Biochemist: Which surface does this nanobody cover on its target, a TusA family sulfurtransferase from Hyphomicrobiales?

The target is: MKNNRTDFAETASEIDLRGLRCPMPVLRTQKYLKTLRAGDRLAVLADDPLAAIDIANLCREEGHLLIESRSRGEETGFLIEVGKDS

The starting binder is: QVQLVESGGSLVQPGGSLRLSCAASGRTSSSWSWGWFRQAPGKEREFVAAIIGSRGITNYADSAKGRFTLSRDNTKNTVYLQMNSLKPDDTAVYYCAATNKLGDVDLEENYKYWGQGTQVTVSS

Structural biologist: It covers a loop and strand running from target Thr11 to Glu14, a helix end around Tyr32 and Thr35, and nearby Leu36, Arg37, Asp40 and Leu42. Numbering is sequential along each chain, with no antibody scheme. Nothing here is measured: structures and binding effects are all computed predictions.

Biochemist: Binder Ser31, in CDR1, hydrogen-bonds to target Ser13 through side chain and backbone, and rests against Asp40. Could Ser31→Gly loosen the grip?

Structural biologist: No, the predicted grip stays about the same. Glycine keeps only the backbone bond, while binder Leu102 gains contact with target Leu36. The hydroxyl seems dispensable, but only improvements are carried forward, so the starting design remains the current lead.

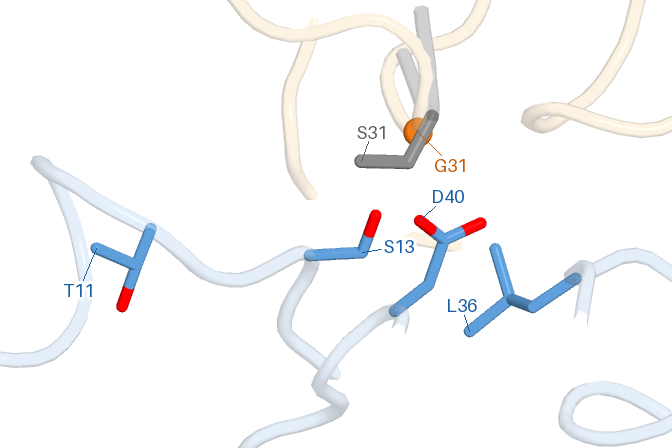
Ser31→Gly near target Ser13 and Asp40, with the old side chain in gray, the new in orange and target residues in blue. Here and below, any dashes link polar atoms that lie close in one sampled model; the discussion ignores those that don't recur across predictions.

Biochemist: In CDR2, Gly53 grazes target Thr35 and Leu36, and Ile57 leans on Thr35. Imagine a candidate differing only by Gly53→Leu/Ile57→Glu. How would its affinity compare?

Structural biologist: Predicted affinity is lower, and no reliable binding arrangement emerges. Leucine might crowd the helix end, or glutamate might miss the nonpolar contact; this pair cannot separate those possibilities.

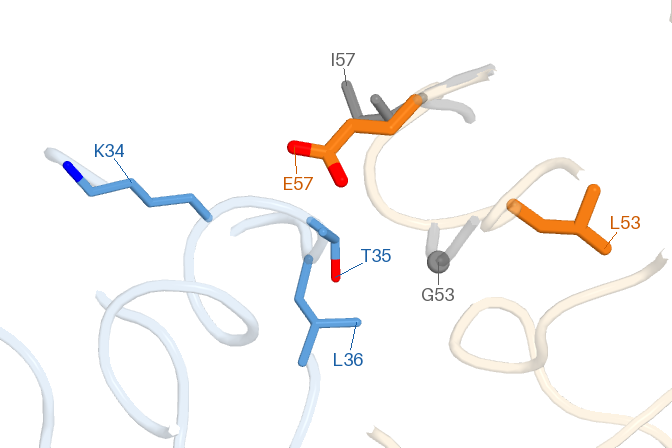
Gly53→Leu/Ile57→Glu laid onto the earlier design's pose, beside target Lys34, Thr35 and Leu36.

Biochemist: Arg55, also in CDR2, lies against target Thr35 and Leu36, pairs backbones with Thr35, and hydrogen-bonds to the backbone of Lys34, Leu36 and Ser86. Suppose I say Arg55→Ser impairs recognition. True?

Structural biologist: True, according to the prediction, and the binder's placement becomes uncertain. Serine is probably too short to cover the helix end or reach those backbone groups.

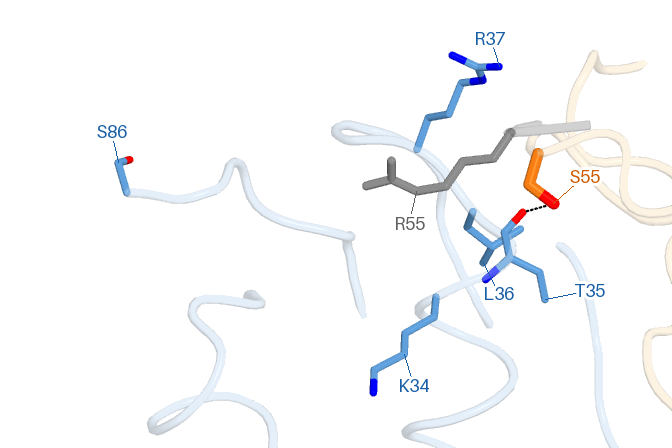
Arg55→Ser with target Lys34, Thr35, Leu36, Arg37 and Ser86.

Biochemist: What affinity change is expected if the same arginine on the helix end is replaced through Arg55→Asp?

Structural biologist: A decrease, again without a dependable pose. Aspartate is also short, and cannot donate hydrogen bonds to backbone carbonyls. Since serine fails too, negative charge need not be the cause.

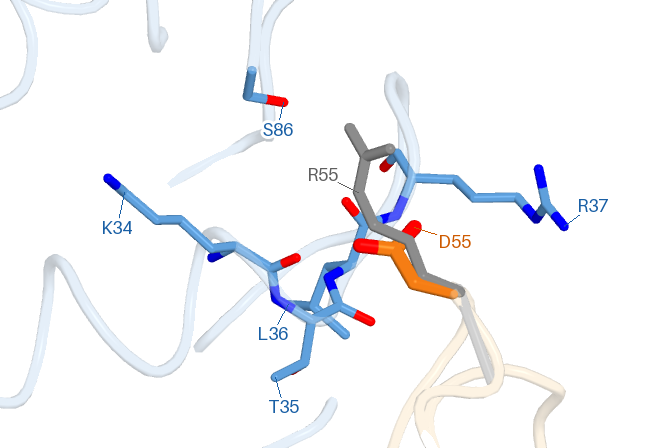
Arg55→Asp laid onto the earlier design's pose, near target Thr35, Leu36 and Ser86.

Biochemist: In that loop, Ile52 touches target Thr35, while Ser54 hydrogen-bonds with Thr35, Arg37 and Asp40. Could Ile52→Pro/Ser54→Ala cost some grip?

Structural biologist: Yes, the modelled grip loosens, leaving no trustworthy contacts to inspect. Proline could distort the loop's base, and alanine lacks the hydrogen-bonding hydroxyl. Either or both may be responsible.

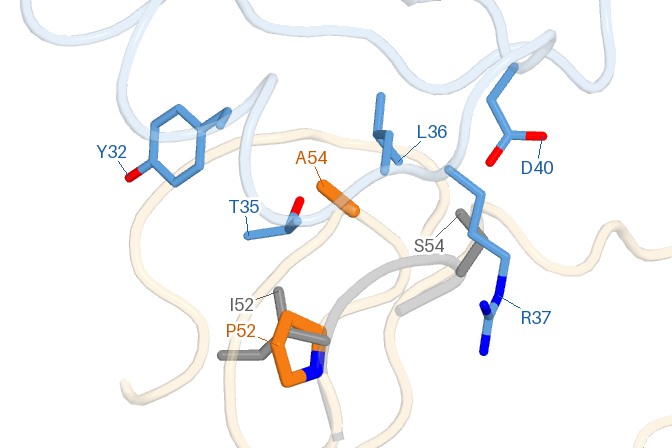
Ile52→Pro/Ser54→Ala laid onto the earlier design's pose, facing target Thr35, Arg37 and Asp40.

Biochemist: Trp32 in CDR1 hydrogen-bonds to the backbone of target Thr11, and Lys112 in CDR3 forms a salt bridge with Glu14. How would a version with Trp32→Phe/Lys112→Leu compare?

Structural biologist: Its computed affinity is comparable. Neither replacement keeps a steady contact, and binder Asn100 and Leu102 lose packing against target Glu14 and Leu42, respectively. The lost interactions apparently contribute little net benefit. The current lead stands.

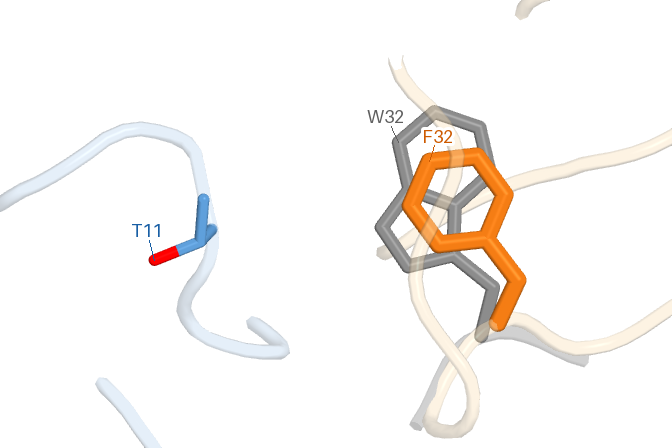
The Trp32→Phe mutation beside target Thr11.

Biochemist: Ile57 rests on target Thr35, and Lys101 in CDR3 only brushes Glu14. Is it true that Ile57→Glu/Lys101→Arg would impair recognition?

Structural biologist: Not true; predicted recognition improves, and this candidate becomes the current lead. Glu57 has no stable target contact, but Arg101 settles against Glu14. Binder Arg55 also gains a salt bridge to target Asp85, and Leu102 reaches Leu36. Arginine's broad, positive tip may suit the acidic site, though neither mutation can be credited alone.

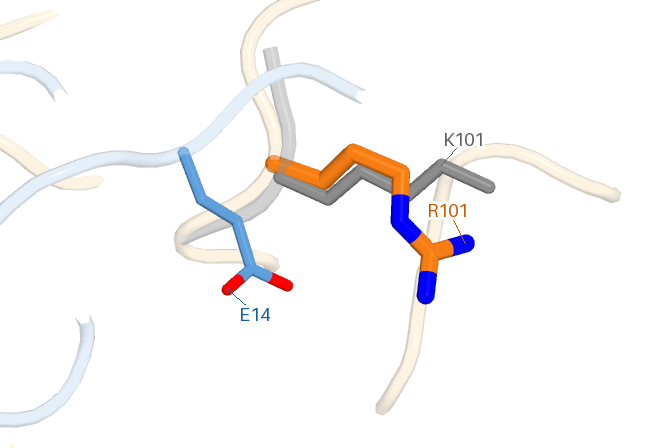
The Lys101→Arg mutation beside target Glu14.

Biochemist: Back to Gly53, which skims target Thr35 and Leu36. What change is expected from Gly53→Leu by itself?

Structural biologist: A large predicted decrease, with no convincing pose. The loop probably passes too close to the helix for a side chain, or needs glycine's backbone freedom. This mutation could account for the earlier loss when it accompanied Ile57→Glu.

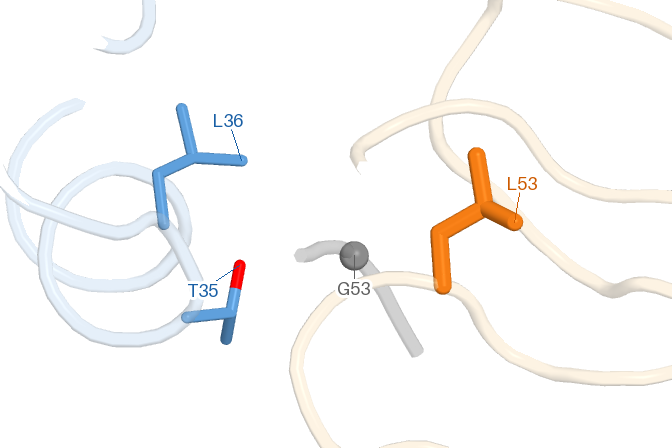
Gly53→Leu next to target Thr35 and Leu36.

Biochemist: Ser54 holds target Thr35, Arg37 and Asp40. Leu102, in CDR3, nestles among target Ser13, Tyr32, Leu36 and Leu42 and pairs backbones with Glu14. Could Ser54→Leu/Leu102→Tyr weaken the hold?

Structural biologist: Yes, the predicted hold weakens greatly, and the binder finds no well-defined position. Leucine cannot replace serine's side-chain hydrogen bonds, and tyrosine may overfill the largely hydrophobic pocket. Their shares of the loss are unknown.

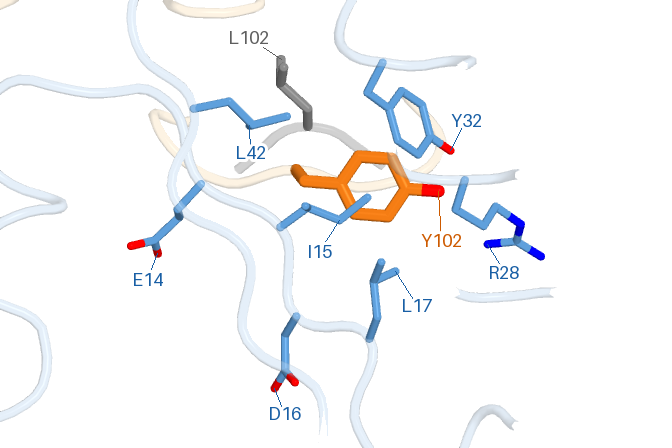
Leu102→Tyr laid onto the earlier design's pose, among target Glu14, Ile15, Tyr32 and Leu42.

Biochemist: Asn100, in CDR3, lies against target Glu14 and shares a backbone hydrogen bond with it. Picture the current lead with just Asn100→Arg. How does affinity compare?

Structural biologist: It is predicted to be far higher, making this the current lead. Arg100 keeps the backbone bond, forms a salt bridge with Glu14, lies along Glu10, and hydrogen-bonds to the backbone of Ala9, Glu10 and Ala12. Binder Trp32 now packs against target Thr11. A long, positive hydrogen-bond donor seems to fit this acidic loop well enough to outweigh losses elsewhere, including Arg55's bridge to target Asp85.

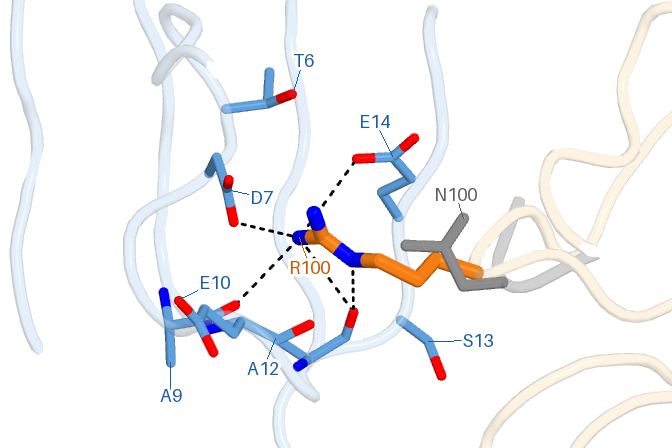
Asn100→Arg with target Ala9, Glu10, Ala12 and Glu14.

Biochemist: So Arg100 now links target Glu14 and the preceding loop. Would it be true to say Arg100→Glu impairs recognition?

Structural biologist: True; predicted recognition suffers badly. Glu100 retains the backbone bond and packing with Glu14, but loses the loop hydrogen bonds and replaces the salt bridge with neighboring negative charges. That supports a preference for positive charge here.

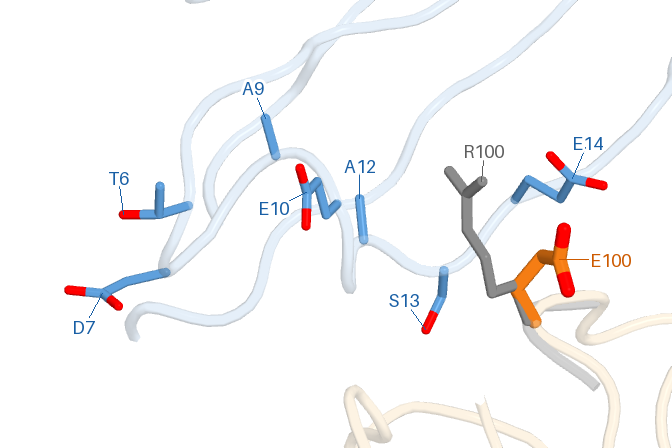
Arg100→Glu with target Ala9, Glu10, Ala12 and Glu14.

Biochemist: In the current lead, Arg55 covers target Thr35, Leu36 and Arg37, close to that arginine's like charge, and hydrogen-bonds to the backbone of Thr35, Leu36 and Ser86. What is the expected affinity change for Arg55→Gln?

Structural biologist: None to speak of, so arginine stays. Glutamine preserves the packing and the bonds to Thr35 and Leu36, shedding both the Ser86 bond and the repulsion. Given serine and aspartate in the starting design, reach and hydrogen-bond donation seem to matter more than charge.

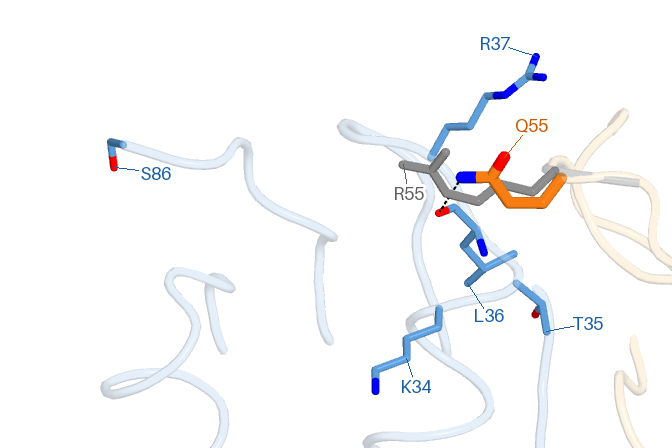
Arg55→Gln with target Thr35, Leu36, Arg37 and Ser86.

Biochemist: Ser31 still bonds to target Ser13 and touches Asp40. Could Ser31→Met cost the binder grip?

Structural biologist: Yes, a great deal in the prediction. Methionine keeps the backbone bond and touches target Leu36, Asp40 and Arg41, but loses the hydroxyl bond, while binder Arg55 slips off target Arg37. Because glycine is tolerated, bulk in a tight, partly polar spot is the likelier problem.

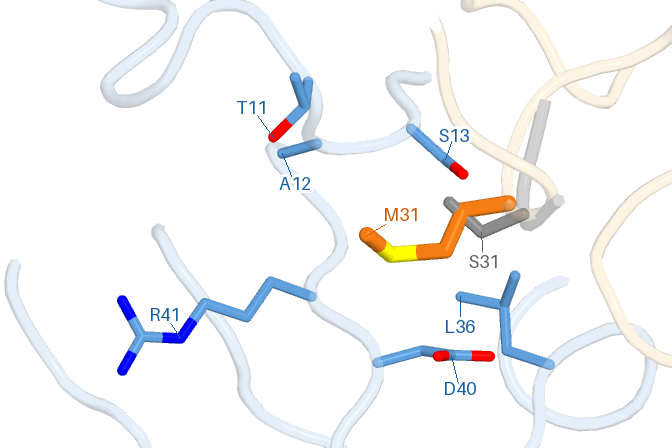
Ser31→Met among target Ser13, Leu36, Asp40 and Arg41.

Biochemist: Imagine changing only Gly53, with its glancing contact to target Thr35 and Leu36, through Gly53→Ser. Where would affinity stand?

Structural biologist: Much lower, by prediction. Serine touches Thr35 and hydrogen-bonds to its backbone, but binder Ser54 loses its own backbone bond to Thr35, and Arg55 stops packing against Leu36 and Arg37. Even a small side chain seems to unseat this loop, so a new hydrogen bond can cost more than it brings.

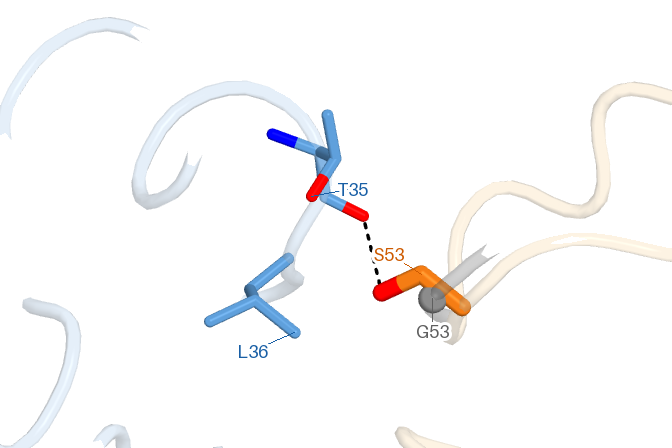
Gly53→Ser next to target Thr35 and Leu36.

Biochemist: Gly103, in CDR3, makes only faint contact with target Tyr32. The claim is that Gly103→Asn impairs recognition. True?

Structural biologist: Not true; computed recognition improves, and this becomes the current lead. Asn103 fits against target Ile15 and Tyr32 and hydrogen-bonds to the backbone of Asp16, although binder Arg101 loses its packing with Glu14. This glycine apparently leaves room for an amide to extend the hold along the strand.

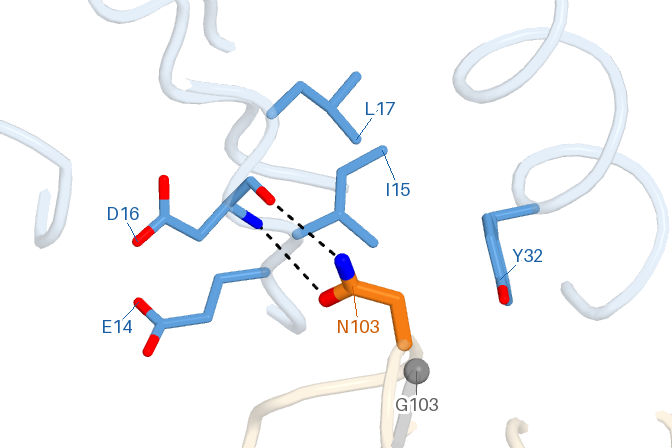
Gly103→Asn with target Ile15, Asp16 and Tyr32.

Biochemist: What change is expected from Ser31→Ala, at the serine that contacts target Ser13 and Asp40?

Structural biologist: No appreciable change in predicted affinity, so serine stays. Alanine keeps the backbone bond and the Asp40 contact, while the hydroxyl bond disappears and binder Ser29 leaves target Thr11. Alongside glycine and methionine, this suggests that small size is what counts.

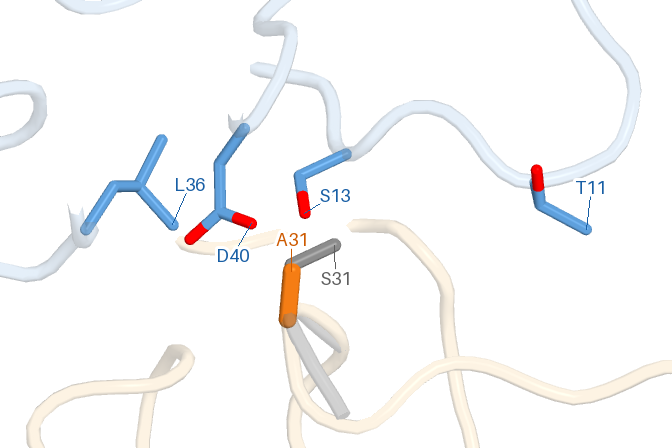
Ser31→Ala near target Thr11, Ser13 and Asp40.

Biochemist: Which design is best overall?

Structural biologist: The one carrying Ile57→Glu/Asn100→Arg/Lys101→Arg/Gly103→Asn. It is predicted to bind far better than the start, with a confidently modelled interface.

Its sequence is: QVQLVESGGSLVQPGGSLRLSCAASGRTSSSWSWGWFRQAPGKEREFVAAIIGSRGETNYADSAKGRFTLSRDNTKNTVYLQMNSLKPDDTAVYYCAATRRLNDVDLEENYKYWGQGTQVTVSS

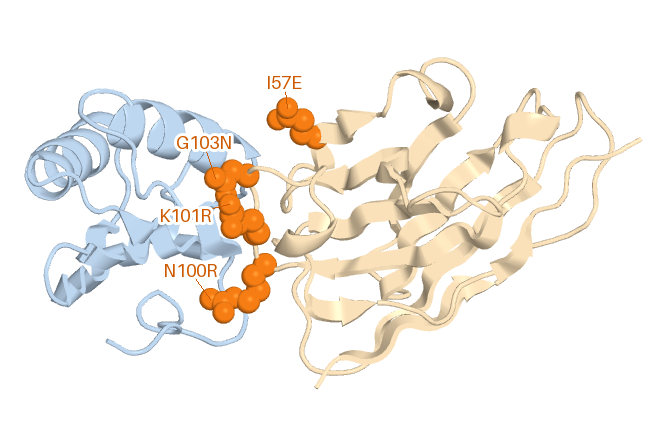
The final complex, with the target pale blue, the binder pale orange and side chains differing from the start as orange spheres.

Biochemist: What does this target want from a binder?

Structural biologist: Along the target's acidic loop and strand, the predictions favor arginine at binder position 100, reaching Glu14 and the loop backbone, and asparagine at 103, reaching the Asp16 backbone. Between them, Leu102 pairs with the strand and fills the pocket by target Tyr32, Leu36 and Leu42. Glu57 and Arg101 help as a pair, though neither holds a steady contact in the final model.

At the helix end, the predictions favor glycine at binder position 53 and a long hydrogen-bond donor, arginine or glutamine, at 55. Position 31 should stay small. Ile52, Ser54 and Leu102 look worth keeping, although they are only changed in pairs, while Trp32 and Lys112 appear replaceable. The things to avoid are negative charge at 100, bulk at 31, short side chains at 55, and even a small side chain at 53.